An antibody Fv against a TraR/DksA family regulator

A phenylalanine stood out at this site, with several heavy-chain side chains gathered around its ring. It belonged to our target, a bacterial transcriptional regulator of the TraR/DksA family. No experiment stands behind the structures or binding outcomes you will meet here; all are predictions.

The target: MNKEERALLKQKIIDTIQQTREEIRHLEDATQPIAPENAIGRVSRMDAINNKSVSEATLRSAKKKLSNLEAALTKVDLPEFGICVRCKQAIPPARLMFMPQSNRCVRCAER

The starting Fv: VH: EVTLKESGPALVKPTQTLTLTCTFSGFPNFYALGAVGWIRQPPGKALEWLANITSSNNKFYNPSLKNRLTISKDTSKNQVVLTMTNMDPVDTATYYCARMKDLRLDVWGQGTMVTVSS VL: DIQMTQSPSSLSASVGDRVTITCLASEDIYGNLAWYQQKPGKAPKLLIYAADILESGVPSRFSGSGSGTDYTLTISSLQPEDFATYYCQQLNWFPLTFGGGTKVEIK

Structure prediction before any mutation:
């Protein structure tokens, strides 16, 4: 990864952290308890309960992703950043831009 | 089973804005889906990657079309929306949305044909 | 941008033939390549990713190989359902460019 690609990647990690924090805030609002007086009707209340369950699972996933992104940001300027921790080969730069939290190449992440 | 379906107009006039919607289902949440990309194919020609968006709202655009494309998501509706401005007859193509698993396009919609003509 | 050149643009073959399709990248893509199959009127289908990893449910007669700039898709014994157009796509750097396609036709 050249110097220009590393700079673009670092900025992408920063932007992704910001976006992920905003999404977590939204998901935390969506996981608030459903008050009886807020029900519009039986069908609408059931839809709200189902959406809450989906949002809780999504919230857990987003928090884990944020933790990994923050760790990536602390390491992005290190020479070993972008090296698969399993096989020690370079992680493709497009993969790092797409999933900045990744510490494994595609082959190692699926095996 | 993850499925995707494109919707939008079959006919657009030159200079108009195209809006395409990808509706997806068969997964527990948008973060499990990961990312959605848009690809087009002019009749009898090769595939061209247009744009993609991740569950974390990271957006990537083909630079050859960068000023014409906008991609967004609506997680409450399980939708990804692509907008393409200033349409031209050369933009006549089948437009596909697809799930991106680690960049690769592992599940595709059936595609929607868009004709740009006076 | 990384250019992908596929060859041949078309070929004719018989059932049972061994078929080889080539993609040449304009620069090293470090094995970051996918192959897709597309039948007329249908969406593409992923066959291979990471140059040589077979997607789940894809028959074992399909295989991929290559490194650097040179990549190959091989069908070891062509079947009637394999007559289609095949595309490579590089996944090393944006934009995620496709090759021009190779049409495999019945002889």
């Amino acid at each position: 990864m050249n110097k220009e690609e590393r700079a673009l990647l670092k900025q992408k990690i920063i932007d992704t952290i910001q976006q992920t924090r905003e999404e977590i805030r939204h998901l935390e609002d969506a996981t608030q308890p459903i008050a009886p007086e807020n029900a519009i009707g039986r069908v609408s209340r059931m839809d709200a309960i189902n959406n809450k369950s989906v949002s809780e699972a999504t919230l857990r996933s987003a928090k884990k992703k944020l933790s990994n992104l923050e760790a990536a940001l602390t390491k992005v300027d290190l020479p070993e950043f972008g090296i698969c921790v399993r096989c020690k080969q370079a992680i493709p730069p497009a993969r790092l831009m797409f999933m900045p939290q990744s510490n494994r190449c595609v082959r190692c992440a699926e095996r | 089973e993850v499925t995707l379906k494109e919707s939008g107009p079959a006919l657009v006039k030159p200079t108009q804005t195209l809006t395409l919607t990808c509706t997806f289902s068969g997964f527990p949440n948008f973060y499990a889906l990961g990312a959605v990309g848009w690809i087009r194919q002019p009749p009898g020609k090769a595939l061209e990657w247009l744009a993609n968006i991740t569950s974390s709202n990271n957006k990537f655009y083909n630079p050859s079309l960068k000023n014409r494309l906008t991609i967004s998501k609506d997680t409450s509706k399980n939708q990804v929306v692509l907008t393409m401005t200033n349409m031209d007859p050369v933009d006549t193509a089948t437009y596909y949305c697809a799930r991106m698993k680690d960049l690769r396009l592992d599940v595709w919609g059936q595609g929607t044909m868009v004709t740009v003509s006076s | 941008d990384i250019q992908m050149t596929q060859s041949p643009s078309s070929l004719s073959a018989s059932v049972g033939d061994r078929v080889t399709i080539t993609c040449l990248a304009s620069e090293d893509i470090y094995g970051n390549l996918a192959w897709y199959q597309q039948k007329p009127g249908k969406a593409p289908k992923l066959l291979i990713y990471a140059a040589d990893i077979l997607e789940s449910g894809v028959p074992s007669r399909f295989s991929g190989s290559g490194s650097g700039t040179d990549y190959t898709l091989t069908i070891s014994s062509l079947q009637p359902e394999d007559f289609a157009t095949y595309y490579c796509q590089q996944l090393n750097w944006f934009p995620l460019t496709f090759g021009g396609g190779t049409k495999v036709e019945i002889k």

HC and LC mark the binder's heavy and light chains, each numbered sequentially. That phenylalanine, target Phe98, formed a nonpolar patch with Pro92, Pro93, Ala94 and Met97. The target also offered charged side chains, including Glu23, Arg95, Arg107 and Glu110. Each design was made from the best design so far and compared with it.

Design 1. Computed against the starting Fv, HC Met100Lys was negative for binding. This CDR-H3 position lay against target Phe98 with either side chain, but HC Ala35 lost touch with the ring. Methionine is flexible and nonpolar, and putting a charge in its place probably carried a cost in shedding water.

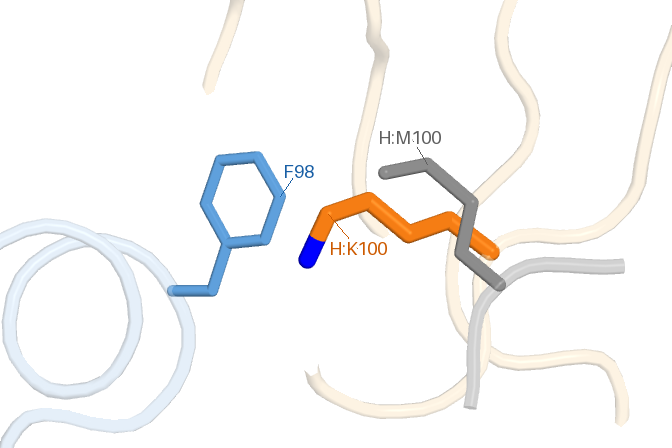
HC Met100Lys beside target Phe98, with the old side chain gray, the new one orange and the target blue. The close-ups each come from a single predicted structure, whose polar contacts are dashed; the text counts only contacts that most of the models share.

Design 2. For predicted binding, LC Asn92Tyr was beneficial. The CDR-L3 asparagine had made a backbone-to-backbone hydrogen bond with target Ala94. Tyrosine kept that bond and also settled against target Pro92 and Pro93. Aromatic rings pair well with prolines, which plausibly explained the gain. This substitution was carried forward.

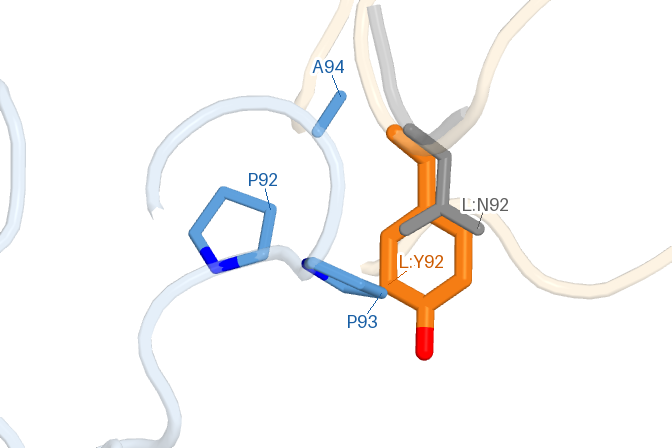
LC Asn92Tyr with target Pro92, Pro93 and Ala94.

Design 3. The HC Ala35Phe/Asp102Met variant brought no predicted gain and no loss. In CDR-H1, phenylalanine reached target Met99 as well as Phe98. In CDR-H3, methionine gave up aspartate's salt bridge to target Arg95 and instead lay along Arg95, Ala109 and Glu110. Added packing may have offset the lost charge pair, but neither substitution was tested alone, and neither was kept.

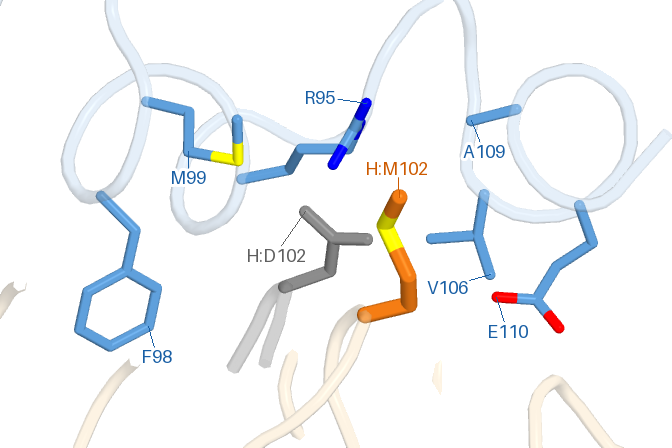
HC Asp102Met with target Arg95, Phe98, Met99, Val106, Ala109 and Glu110.

Design 4. Computed against the best design so far, HC Ala35Ile/LC Asp52Gln was flat for binding. Isoleucine touched target Phe98, as alanine had, while the CDR-L2 glutamine lost the salt bridge to target Arg107 and found no steady partner. New contacts elsewhere, including HC Asn52 against target Phe98, may have compensated. The pair was set aside.

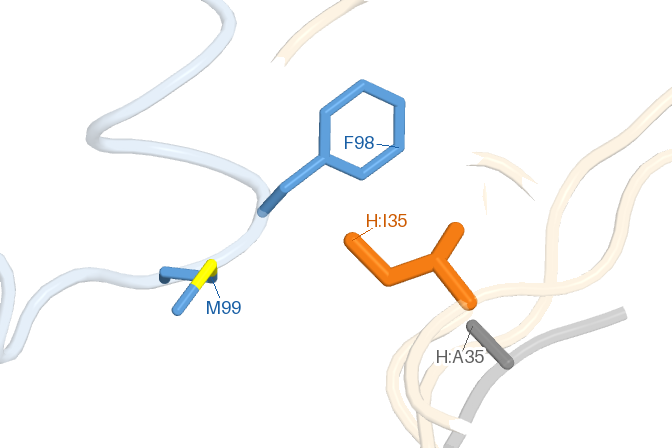
HC Ala35Ile with target Phe98 and Met99.

Design 5. For modelled binding, LC Asn32Tyr was detrimental. This CDR-L1 position stayed against target Pro92, and the ring also reached target Val106, which lost its contact with HC Asp102. The ring may have crowded its neighbours, but that same contact had vanished in design 4 without a net penalty, so the explanation remained uncertain.

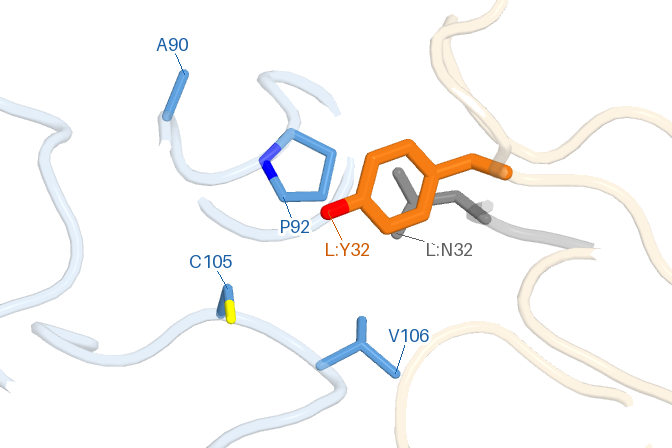
LC Asn32Tyr with target Ala90, Pro92, Cys105 and Val106.

Design 6. The HC Ala35Tyr/Asn58Ser variant came out even in predicted binding. Tyrosine extended from target Phe98 to Met99. In CDR-H2, asparagine had rested on target Lys12 and hydrogen-bonded to Thr16, whereas the shorter serine only grazed them. A gain and a loss may have cancelled, or both may have mattered little. Neither substitution went forward.

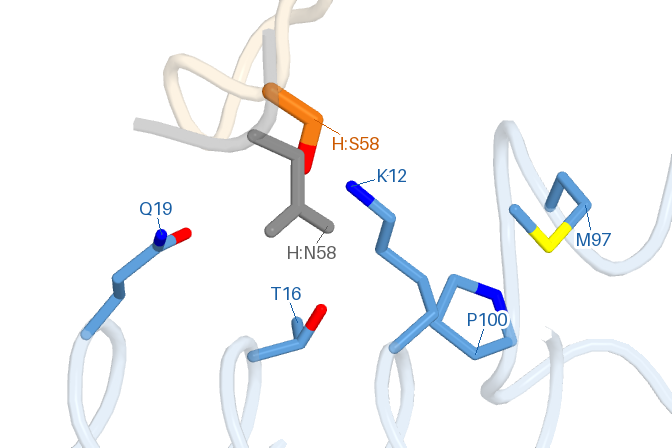
HC Asn58Ser with target Lys12, Thr16, Gln19, Met97 and Pro100.

Design 7. Set against the best design so far, LC Tyr49Lys was computed to be negative for binding. This framework tyrosine had covered target Val106 and Glu110 and hydrogen-bonded to the latter. Lysine formed a salt bridge with that glutamate but let go of the valine, as did HC Asp102. Apparently the charge pair could not replace a ring that supplied both packing and a hydrogen bond.

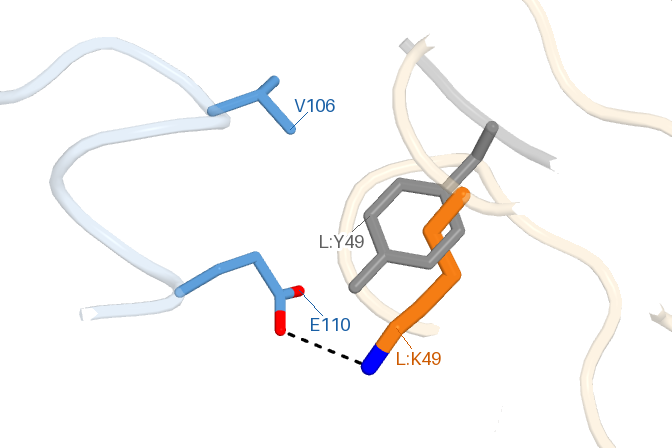
LC Tyr49Lys with target Val106 and Glu110.

Design 8. For predicted binding, LC Asn32Lys was strongly detrimental. Lysine still met target Pro92, but HC Leu103 came away from target Arg95, and LC Tyr49 from target Val106. A positive charge may have been unwelcome near a target surface bearing Arg95 and Arg107, although no direct repulsion appeared among the contacts.

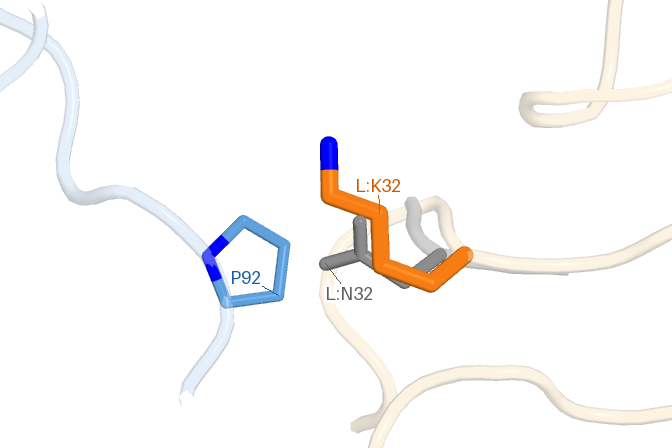
LC Asn32Lys with target Pro92.

Design 9. The LC Leu96Tyr variant was one to drop, predicted to bind far worse. The CDR-L3 leucine had only brushed target Ala94. With tyrosine, the complex could not be modelled reliably, leaving no new contacts to interpret. This position usually lies where the two antibody chains meet, so a large, rigid ring may have disturbed the loops around it.

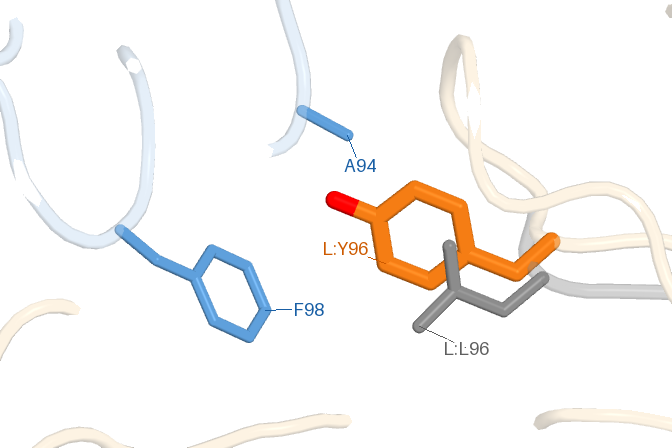
LC Leu96Tyr with target Ala94 and Phe98.

Design 10. Computed against the best design so far, HC Thr54Phe/LC Phe94Ser was strongly negative for binding. The CDR-H2 threonine had rested on target Phe98, and the CDR-L3 phenylalanine on target Ala94. No trustworthy arrangement emerged for the variant. Crowding at the first position or lost packing at the second could have been responsible.

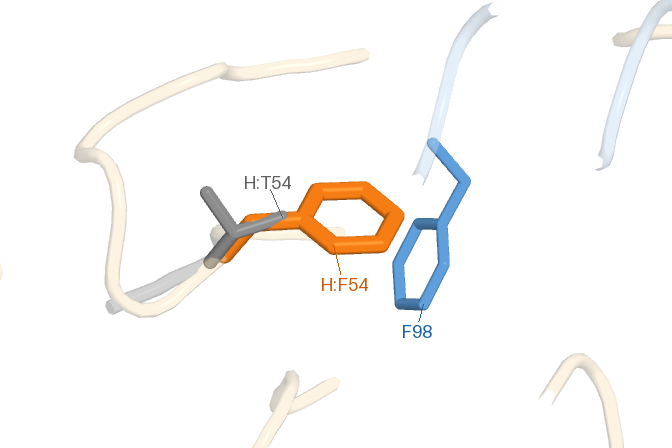
HC Thr54Phe with target Phe98, the variant laid onto the earlier design's pose.

Design 11. For expected binding, HC Asn58Pro/LC Asp52Gly was detrimental. Proline touched target Lys12 and Thr16 but could not donate asparagine's hydrogen bond, and glycine gave up the salt bridge to target Arg107. Each interaction had been lost before without net harm, though alongside a larger residue at HC position 35. Losing both, or altering the backbone's flexibility, may have made the difference.

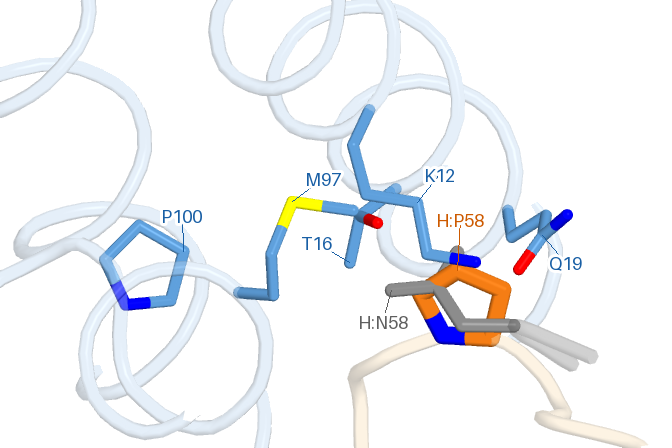
HC Asn58Pro with target Lys12, Thr16, Gln19, Met97 and Pro100.

Design 12. The LC Phe94Thr variant was dropped, with far worse predicted binding. Threonine touched target Phe98 instead of Ala94, and HC Ala35 lost its contact with target Phe98. Extra packing by HC Leu103 did not rescue it. Together with design 10, this suggested that a small polar side chain could not fill the aromatic ring's place.

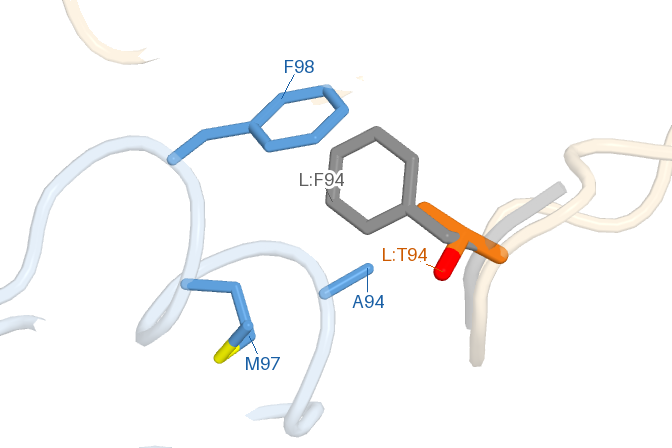
LC Phe94Thr with target Ala94, Met97 and Phe98.

Design 13. Computed against the best design so far, LC Asn32Glu/Trp93Lys was positive for binding. Glutamate kept the contact with target Pro92. The CDR-L3 tryptophan had spread over target Glu5, Pro93, Ala94 and Met97, while lysine merely skimmed Pro93 and Ala94. Elsewhere, HC Asn58 gained a hydrogen bond to the backbone of target Phe98 and HC Lys73 a salt bridge to target Glu23, while HC Ser56 lost its bond to target Lys65. The local contacts did not explain the improvement. A preference for negative charge at LC position 32 would fit design 8, but neither substitution was isolated. Both were carried forward.

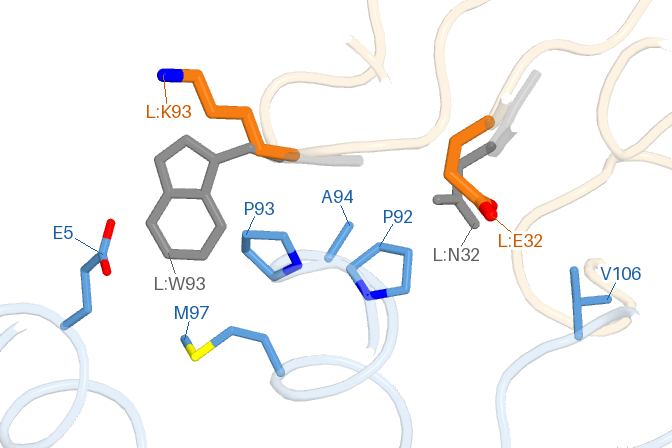
LC Asn32Glu/Trp93Lys with target Glu5, Pro92, Pro93, Ala94, Met97 and Val106.

Design 14. For predicted binding, HC Tyr31Glu was beneficial. The CDR-H1 tyrosine had hydrogen-bonded to target Glu23 and lain against Glu23, Thr58, Ser61 and Ala62. Glutamate lay against target Glu23 and Leu27 and hydrogen-bonded to His26. HC Asn29 gained a hydrogen bond to target Ser55, and HC Ser55 one to target Glu23, although the HC Lys73 salt bridge was among the contacts lost. The slimmer side chain may have let the loops settle into a better polar network. It was carried forward.

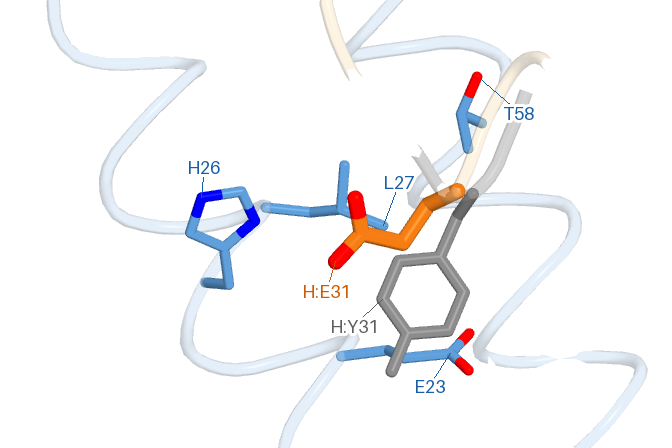
HC Tyr31Glu with target Glu23, His26, Leu27 and Thr58, the old binder laid onto the new pose.

Design 15. The LC Leu96Met variant showed neither gain nor loss in predicted binding. Like leucine, methionine scarcely reached target Ala94. A flexible nonpolar side chain of similar size apparently fitted where tyrosine had not. Leucine stayed.

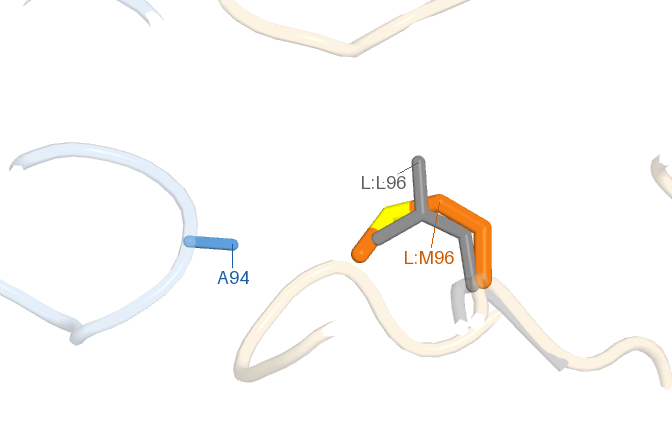
LC Leu96Met with target Ala94.

The best overall was design 14, carrying HC Tyr31Glu and LC Asn32Glu/Asn92Tyr/Trp93Lys. It was predicted to bind far better than the start, and its interface was modelled with confidence.

Its sequence: VH: EVTLKESGPALVKPTQTLTLTCTFSGFPNFEALGAVGWIRQPPGKALEWLANITSSNNKFYNPSLKNRLTISKDTSKNQVVLTMTNMDPVDTATYYCARMKDLRLDVWGQGTMVTVSS VL: DIQMTQSPSSLSASVGDRVTITCLASEDIYGELAWYQQKPGKAPKLLIYAADILESGVPSRFSGSGSGTDYTLTISSLQPEDFATYYCQQLYKFPLTFGGGTKVEIK

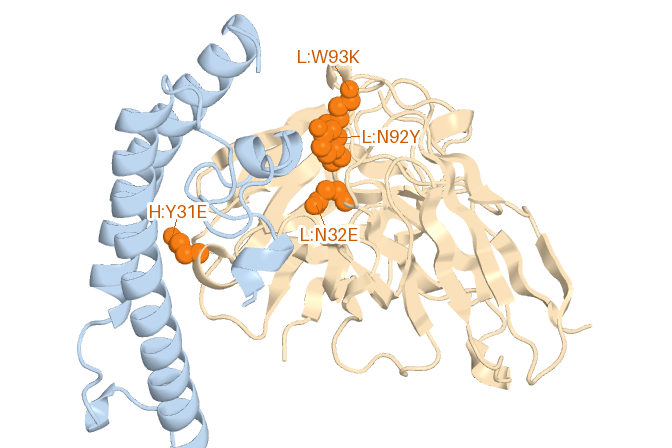
The whole final complex, with the target pale blue, the binder pale orange and the side chains that differ from the start as orange spheres.

So what did this target want? The predictions favored a nonpolar surround for target Phe98, supplied by HC Ala35, Thr54, Phe60, Met100 and Leu103. Along target Pro92 to Ala94, they favored aromatic rings at LC positions 92 and 94, with another at LC position 49 over target Val106 and Glu110. Glutamate suited HC position 31, facing target His26, while LC Glu32 and Lys93 were supported only as a pair.

The best design also kept salt bridges from HC Asp102, HC Arg104 and LC Asp52 to target Arg95, Glu110 and Arg107, respectively, although none was tested alone. The predictions argued against lysine at HC position 100 and LC positions 32 and 49, tyrosine at LC positions 32 and 96, and small polar residues at LC position 94.